# Pairing a minibinder with a strand of GCN5

A phenylalanine stood out on one strand of the target, the bacterial N-acetyltransferase GCN5. The starting 85-residue minibinder paired its second strand alongside and surrounded the ring with side chains from that strand, its first helix and a loop.

Target sequence: MRGEPGTILGFIKMGPVDFDLPPDQPTDDAVELHQLYVAEAAKGTGVAAALMDWGIAWARARASILYLSVFVDNDRAQAFYRRYGFVDVGRNAFRVGNHIDEDRFFRLDL

Starting binder: MEAEYLVILPDGSFILFIAEDSDPEADDEAEEVSLEVLKRFIEFIIERGLLDLSELKGAKSVEVTQVYKGKKKRRRIEPKGVIKR

Predicted starting complex, target first:
């Protein structure tokens, strides 16, 4: 029996666009970053950058536009995406009972 | 050392996850170790509610790239029953 399997440091999921974009945003030649997660112990170690670099290369091979959605209050994630050249292209808002949860749509031209 | 795992999903989505690898010198048990890491990834996403398990069903292949002392080693494994749970 070998020792414990490796600790999970993070993951990225890439795929087809699966949200409703503002009407002025094209979807025909676009893909989506669905999720980027980095474990707490791996933050600040370069794992997020490695995952994003892979995701951008994946997207560039398949499309001219990469979209993602990010919570409006998540300043750290937004700053990270802006360093890669993503720009805010509109509101993604939905009602949950008495509250409106709000994301921002970010776009990277590949 | 770290290893990259690439999971290809039926809907055209791709997941890349990164895990600490246990030991690159264990080539005779490398598939078993890789399947154990994949199982740990599934447990990781379930415990944290990060992905719906149904999104992982039907995955066709898992590619593993291990990096040890700057050298890459690649293999492909069949996810078989590990993901169907």
């Amino acid at each position: 029996m070998r020792g414990e399997p490796g600790t999970i440091l993070g993951f990225i999921k890439m795929g087809p666009v699966d949200f409703d974009l503002p009407p002025d945003q094209p979807t025909d030649d676009a893909v989506e970053l669905h999720q980027l997660y980095v474990a707490e112990a791996a933050k600040g170690t370069g794992v997020a950058a490695a995952l994003m670099d892979w995701g951008i290369a994946w997207a560039r091979a398949r499309a001219s536009i990469l979209y993602l959605s990010v919570f409006v209050d998540n300043d750290r994630a937004q700053a990270f995406y802006r360093r890669y050249g993503f720009v805010d292209v509109g509101r993604n808002a939905f009602r949950v009972g008495n509250h409106i949860d709000e994301d921002r749509f970010f776009r990277l031209d590949l | 050392m770290e290893a990259e795992y690439l999971v290809i999903l039926p809907d055209g989505s791709f997941i890349l996850f990164i895990a600490e690898d246990s030991d690159p010198e264990a080539d005779d048990e490398a598939e078993e170790v890789s399947l154990e890491v994949l199982k740990r990834f599934i447990e990781f996403i379930i415990e944290r509610g990060l992905l719906d398990l149904s999104e992982l069903k039907g995955a066709k292949s898992v590619e593993v790239t291990q990096v040890y002392k700057g050298k890459k080693k690649r293999r492909r494994i069949e996810p078989k029953g590990v993901i169907k749970r």

All structures and binding effects described here were predicted by computation, and none was measured in a laboratory. Each step made one or more swaps in the baseline, the best design up to that point. Residues belong to the binder unless marked as the target's.

## Leu16 to Ile, Ala19 to Glu, Glu20 to Ser, Arg48 to Gln

Leu16 lay against target Trp54 and Glu20 against target Thr7 and Leu9, both also making backbone hydrogen bonds. Ala19 grazed target residues 7 to 9, and Arg48 target Tyr37. Computed binding went down sharply, and the variant could not be placed reliably. A charge at 19 may have disrupted the pairing, though this step could not single it out.

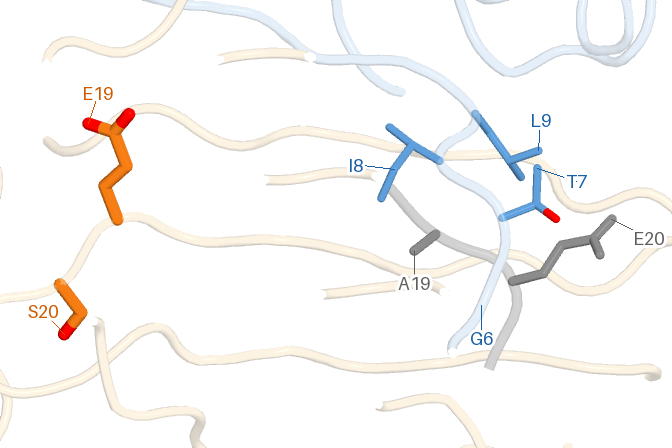
Glu20 to Ser and Ala19 to Glu on the earlier pose, with old side chains gray, new ones orange and target Gly6 to Leu9 blue. The close-ups each come from a single predicted structure, whose polar contacts are dashed; the description keeps to bonds found in a majority of the models.

## Val37 to Phe

From the first helix, Val37 brushed target Gly6 and Ile8. The variant was expected to be a much weaker binder. The ring pressed against both, but Phe44 left target Ile8 and Tyr37, and Glu20 lost its backbone bond to target Gly6. The bulk probably displaced the helix.

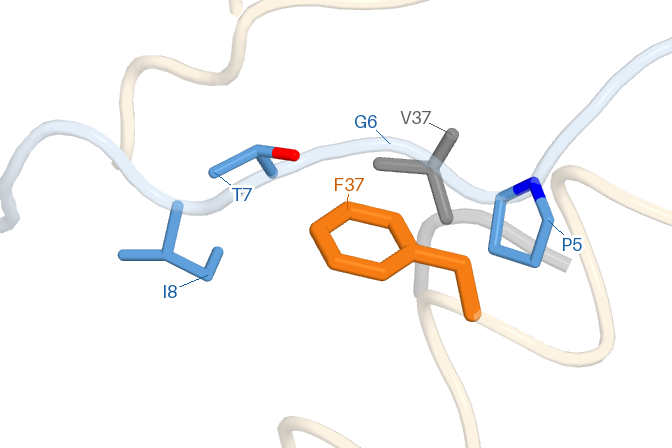
Val37 to Phe beside target Gly6 and Ile8.

## Ile15 to Met

Ile15, on the pairing strand, rested on target Phe11 and Lys13. Computed binding went down. Methionine kept both partners, but Leu50 lost target Tyr37 and Leu51 lost target Phe11, suggesting that branched isoleucine supported their loop better.

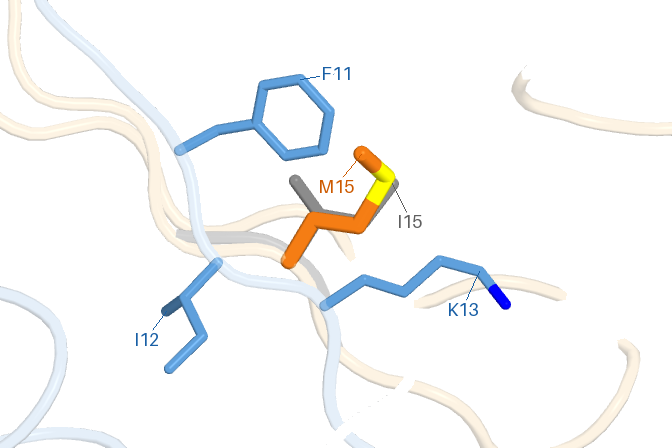
Ile15 to Met with target Phe11 and Lys13.

## Ala19 to Leu

Ala19 only skimmed target Thr7, Ile8 and Leu9. With leucine, the design was predicted to bind far more weakly. No dependable complex emerged, as in the step containing Glu19, so this strand position probably had little room.

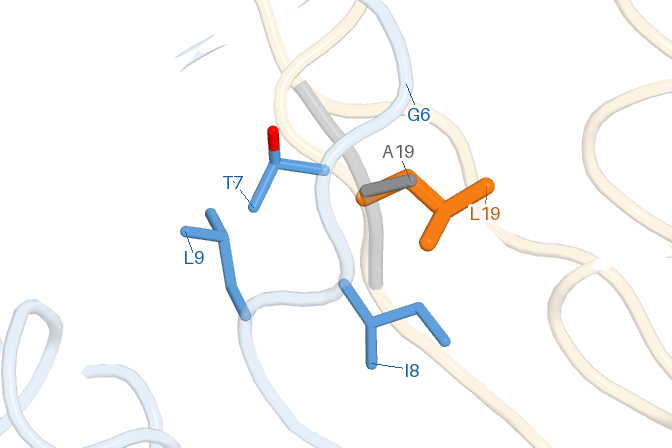
Ala19 to Leu near target Thr7, Ile8 and Leu9.

## Ile18 to Leu, Arg40 to Glu

Ile18 bonded to the target's backbone and met its Leu9 and Leu51, while helix residue Arg40 touched target Gly6. Computed binding stayed about level, and neither swap was kept. Leu18 reproduced the old contacts, as a similar hydrophobic residue might, and Glu40 shifted to target Pro5 and Ile8.

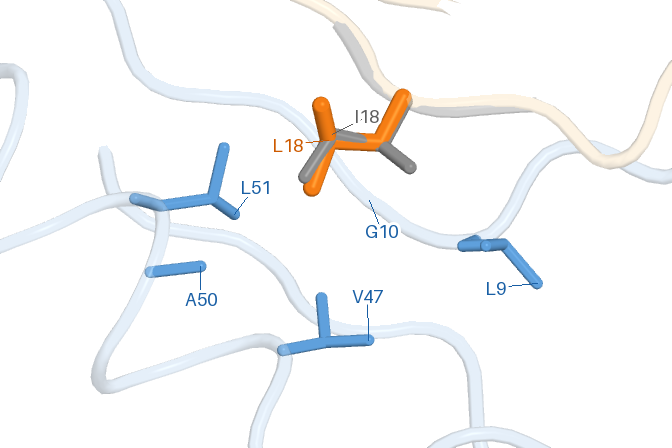
Ile18 to Leu with target Leu9, Gly10 and Leu51.

## Glu20 to Ser

Glu20 paired with the backbone of target Gly6 and Thr7 and leaned on target Thr7 and Leu9. Predicted binding hardly moved, so glutamate stayed. Serine preserved the pairing and added hydrogen bonds to the target backbone at Glu4 and Thr7, perhaps offsetting the lost packing.

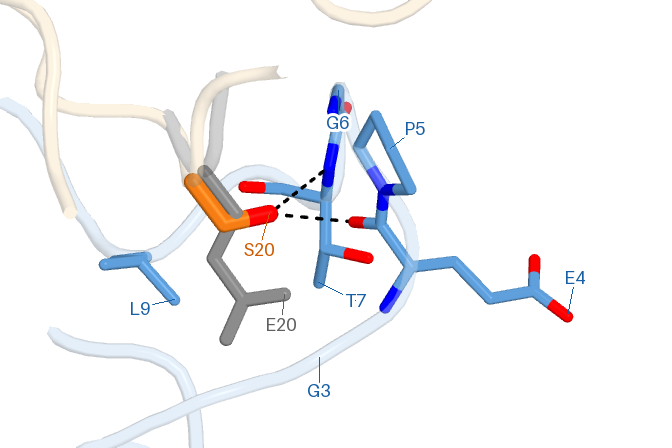
Glu20 to Ser near target Glu4, Gly6 and Thr7.

## Leu16 to Met

Leu16 paired with target Ile12 and lay against target Trp54. The variant was expected to bind about equally well and was set aside. Methionine also reached target Leu51, a gain its greater flexibility may have cancelled.

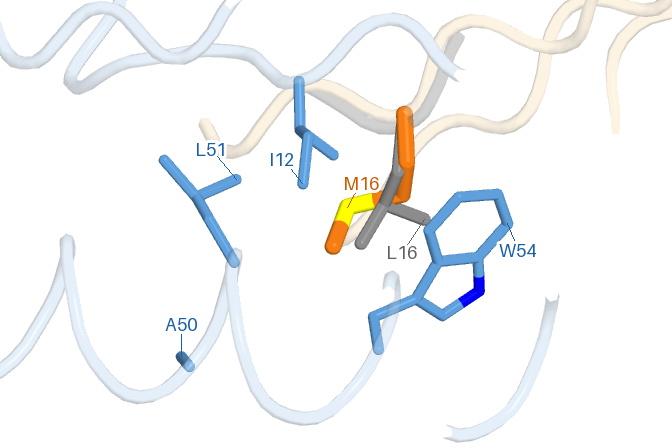
Leu16 to Met among target Ile12, Leu51 and Trp54.

## Val37 to Ser

This step put a small polar residue where valine lightly touched target Gly6 and Ile8. Computed binding fell steeply. Serine hydrogen-bonded to the backbone of target Gly6, but Glu20 lost its own bond there and Phe41 left target Phe11. Together with the phenylalanine result, this suggested that valine's size and nonpolar surface helped seat the helix.

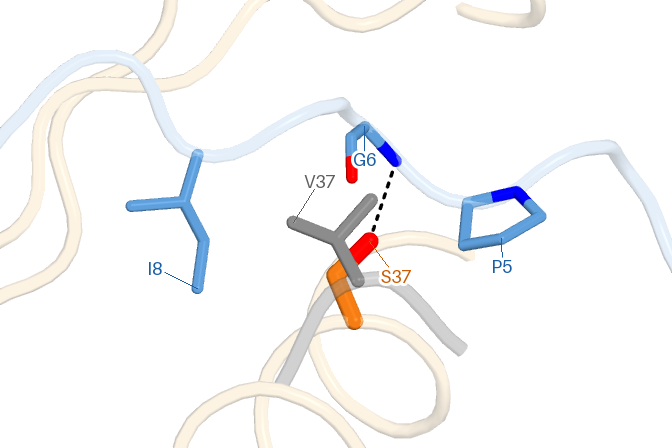
Val37 to Ser beside target Pro5, Gly6 and Ile8.

## Asp11 to Pro, Ile18 to Met, Asp23 to Gln, Arg48 to Gln

Ile18 sat against target Leu9 and Leu51, while Asp11, Asp23 and Arg48 grazed target Pro16, Arg2 and Tyr37, respectively. The design was predicted to bind more weakly. Met18 traded packing on target Leu9 for target Val47 and Ala50, and the other three made no lasting contact. Phe44, Leu50 and Leu51 each lost a partner, possibly explaining the decline.

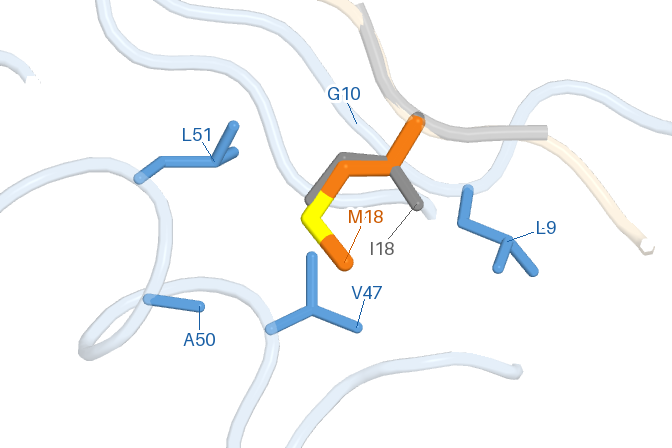
Ile18 to Met with target Leu9, Val47, Ala50 and Leu51.

## Leu9 to Tyr, Ser13 to Asp, Ile18 to Leu, Phe44 to Met

Leu9 and Ser13 lay at the fringe near target Lys13. Ile18 met target Leu9 and Leu51, and Phe44 spanned target Ile8 and Tyr37. Computed binding dropped heavily, leaving no trustworthy arrangement to inspect. Leu18 had been tolerated earlier, so the cause more likely lay among the other swaps.

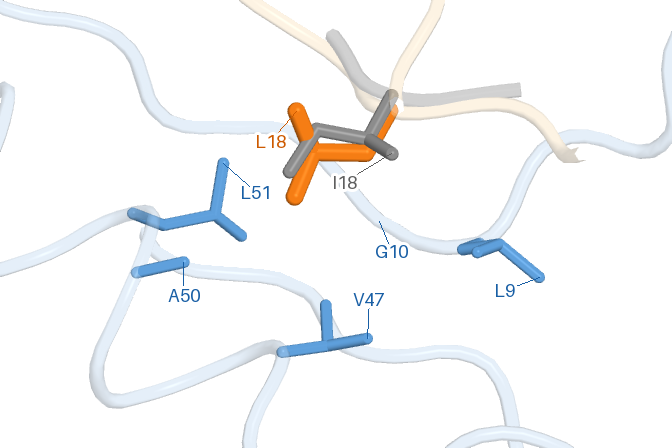
Ile18 to Leu near target Leu9 and Leu51.

## Ser22 to Pro, Ile45 to Val

Loop residue Ser22 had no stable partner, and helix residue Ile45 just reached target Phe11. Computed binding went up, and both swaps entered the baseline. Val45 settled against target Phe11, Pro22 brushed target Pro5 and Gly6, and Glu20 gained target Pro5. Proline may have stiffened the loop, or valine fitted the ring better; neither was tested alone.

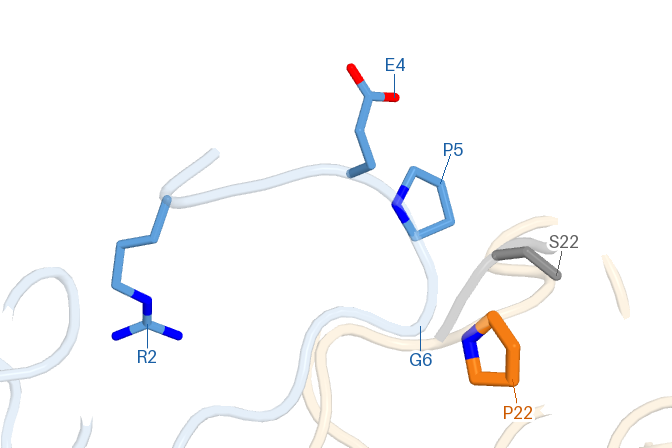
Ser22 to Pro near target Pro5 and Gly6.

## Leu16 to Ile, Leu50 to Tyr

Leu16 touched target Trp54, while loop residue Leu50 covered target Phe11 and Tyr37 and bonded through its backbone to target Gln35. The result was expected to be a weaker binder. Those contacts survived and Ile16 added target Leu51, but Ala19 lost target Ile8 and Glu20 lost target Pro5, hinting that the strand had shifted.

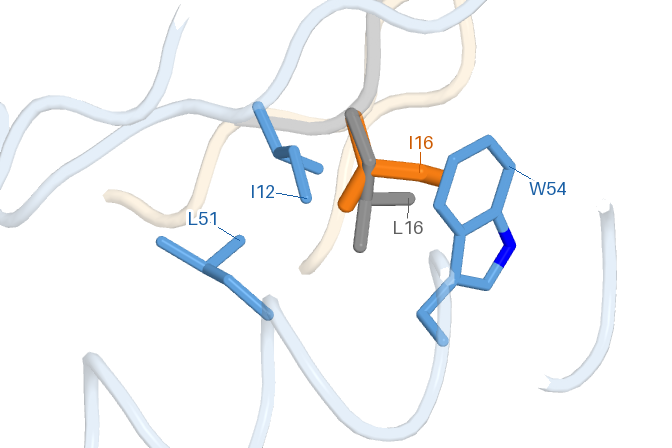
Leu16 to Ile with target Ile12, Leu51 and Trp54.

## Ile15 to Phe, Leu16 to Ile, Asp21 to Lys, Leu51 to Gly

Ile15 rested on target Phe11 and Lys13, and Leu16 on target Trp54. Asp21 skimmed target Pro5 and Gly6, and Leu51 target Lys13 and Gln35. Computed binding declined. Gly51 lost touch with the target, yet the other three kept their partners and new packing appeared, so the contacts offered no clear explanation.

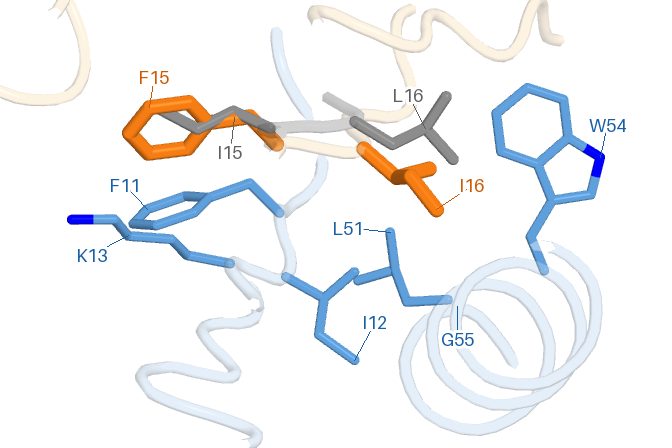
Leu16 to Ile and Ile15 to Phe with target Phe11, Lys13 and Trp54.

## Leu6 to Glu, Phe14 to Ser, Leu16 to Tyr, Ile18 to Leu

These strand residues faced the target's helix: Leu6 and Leu16 met its Trp54, Phe14 its Trp58, and Ile18 its Leu51. The variant was predicted to bind more tightly, and all four swaps were carried forward. Ser14 added a hydrogen bond to target Trp58, Tyr16 spread across target Ile12, Leu51 and Trp54, and Glu6 and Leu18 retained the earlier contacts. The broad ring and the new polar bond were plausible contributors, though their effects could not be separated.

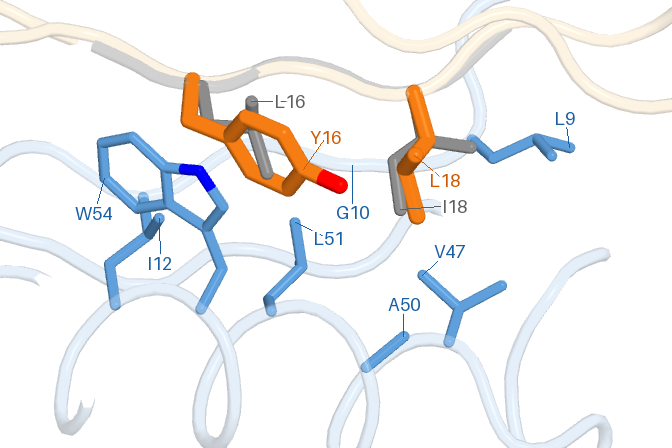
Ile18 to Leu and Leu16 to Tyr with target Leu9, Ile12, Leu51 and Trp54.

## Arg40 to Glu

Arg40 now lightly touched target Pro5, Gly6 and Ile8. Reversing its charge sent computed binding down. Glu40 met target Pro5, while Phe44 lost target Phe11 and Ala39, and Arg48 lost target Tyr37. The swap had been neutral alongside Leu18 earlier, so its cost probably depended on how the helix sat in this baseline.

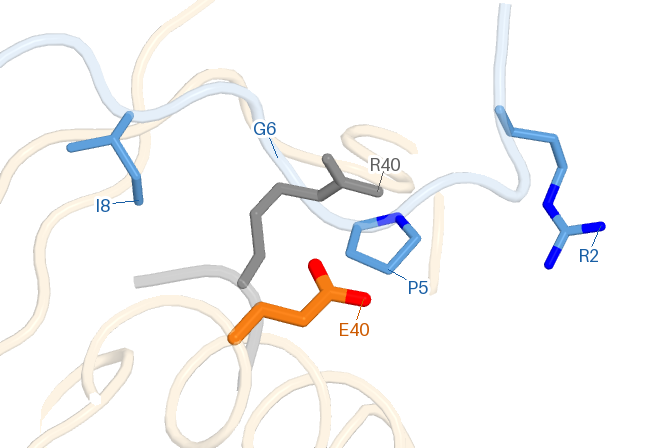
Arg40 to Glu near target Pro5, Gly6 and Ile8.

## Glu2 to Tyr, Leu50 to Tyr

Glu2, on the first strand, contacted target Leu9, and Leu50 covered target Phe11 and Tyr37. Weaker binding was predicted. Tyr2 added target Val47, but Tyr50 exchanged target Tyr37 for Gln35, and Leu18 and Phe44 lost packing. Both steps containing Tyr50 had lost ground, suggesting a preference for leucine without isolating it.

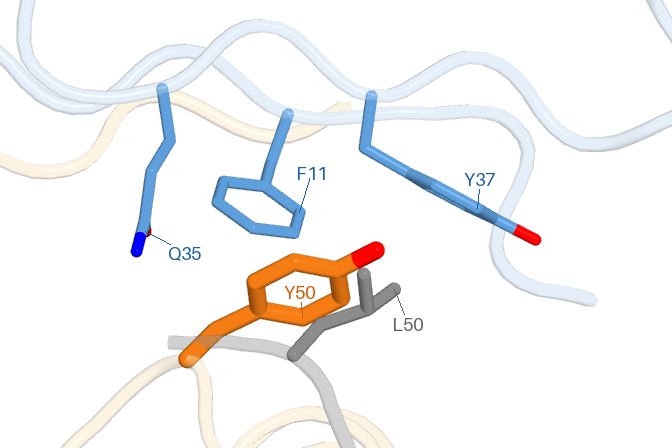
Leu50 to Tyr with target Phe11, Gln35 and Tyr37.

## Ala30 to Leu

Ala30, in the first helix, made no persistent contact with the target. The variant was expected to be a stronger binder and became the baseline. Leu30 also stayed clear of the target. Elsewhere contacts came and went: Ile15 regained target Phe11, for example, while Phe44 lost it. The effect was presumably indirect, perhaps through better packing within the binder.

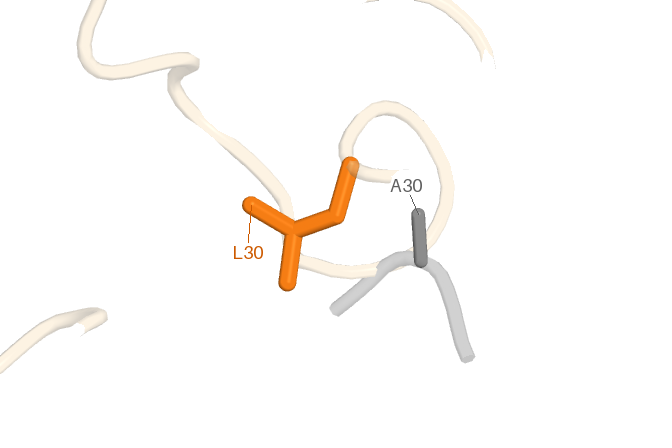
Ala30 to Leu, with the old binder laid onto the new pose and no target residue near enough to draw.

## Tyr16 to Met, Pro22 to Trp

Tyr16 covered target Ile12, Leu51 and Trp54, and Pro22 lay against target Pro5 and Gly6. Computed binding went down markedly. Met16 kept all three partners, but Trp22 lost target Gly6 and Arg40 lost target Ile8. Removing either the loop's rigid proline or the strand's aromatic surface could have been responsible.

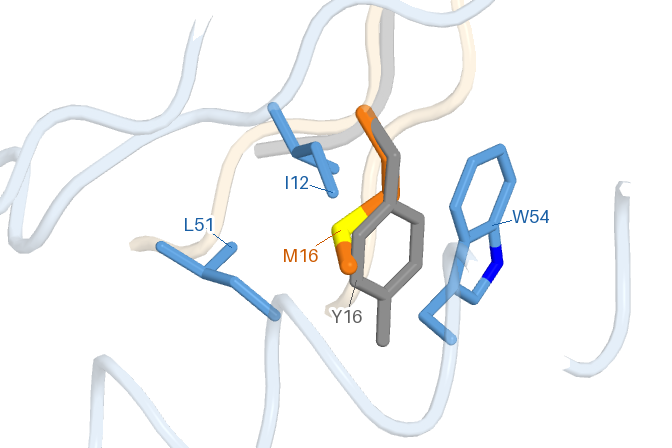
Tyr16 to Met with target Ile12, Leu51 and Trp54.

## The accumulated swaps

The best design emerged from the Ala30 to Leu step and was predicted to bind far more tightly than the start. It also carried Leu6 to Glu, Phe14 to Ser, Leu16 to Tyr, Ile18 to Leu, Ser22 to Pro and Ile45 to Val, and its interface was modelled with confidence.

Final binder: MEAEYEVILPDGSSIYFLAEDPDPEADDELEEVSLEVLKRFIEFVIERGLLDLSELKGAKSVEVTQVYKGKKKRRRIEPKGVIKR

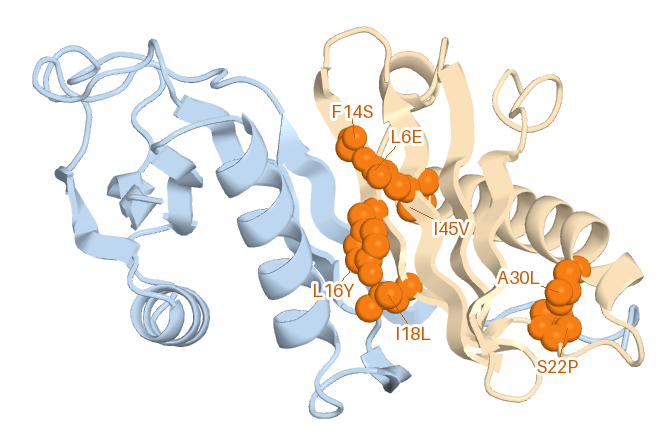
The final complex, with the target pale blue, the binder pale orange and side chains that differ from the start as orange spheres.

## What the target wanted

The predictions favored a strand whose backbone, at positions 14, 16, 18 and 20, paired with the target between its Met14 and Thr7. Facing the target's helix, the best combination offered a small hydroxyl at 14 for target Trp58, an aromatic ring at 16 for target Trp54, and an aliphatic residue at 18 for target Leu51.

On the other face, they favored hydrophobic cover for target Phe11, Ile8 and Tyr37, supplied by Ile15, Phe17, Phe41, Phe44, Val45, Leu50 and Leu51. Acidic Glu32 and Glu55 formed salt bridges with target Arg2 and Lys13. Pro22 lay against the target's loop, and leucine at 30 helped from outside the interface.

The clearest swaps to avoid were leucine at 19, phenylalanine or serine at 37, methionine at 15 and, in the later baseline, glutamate at 40. Positions 19 and 37 were sensitive despite their slight initial contact, and a new local contact often came with weaker predicted binding when packing elsewhere was lost.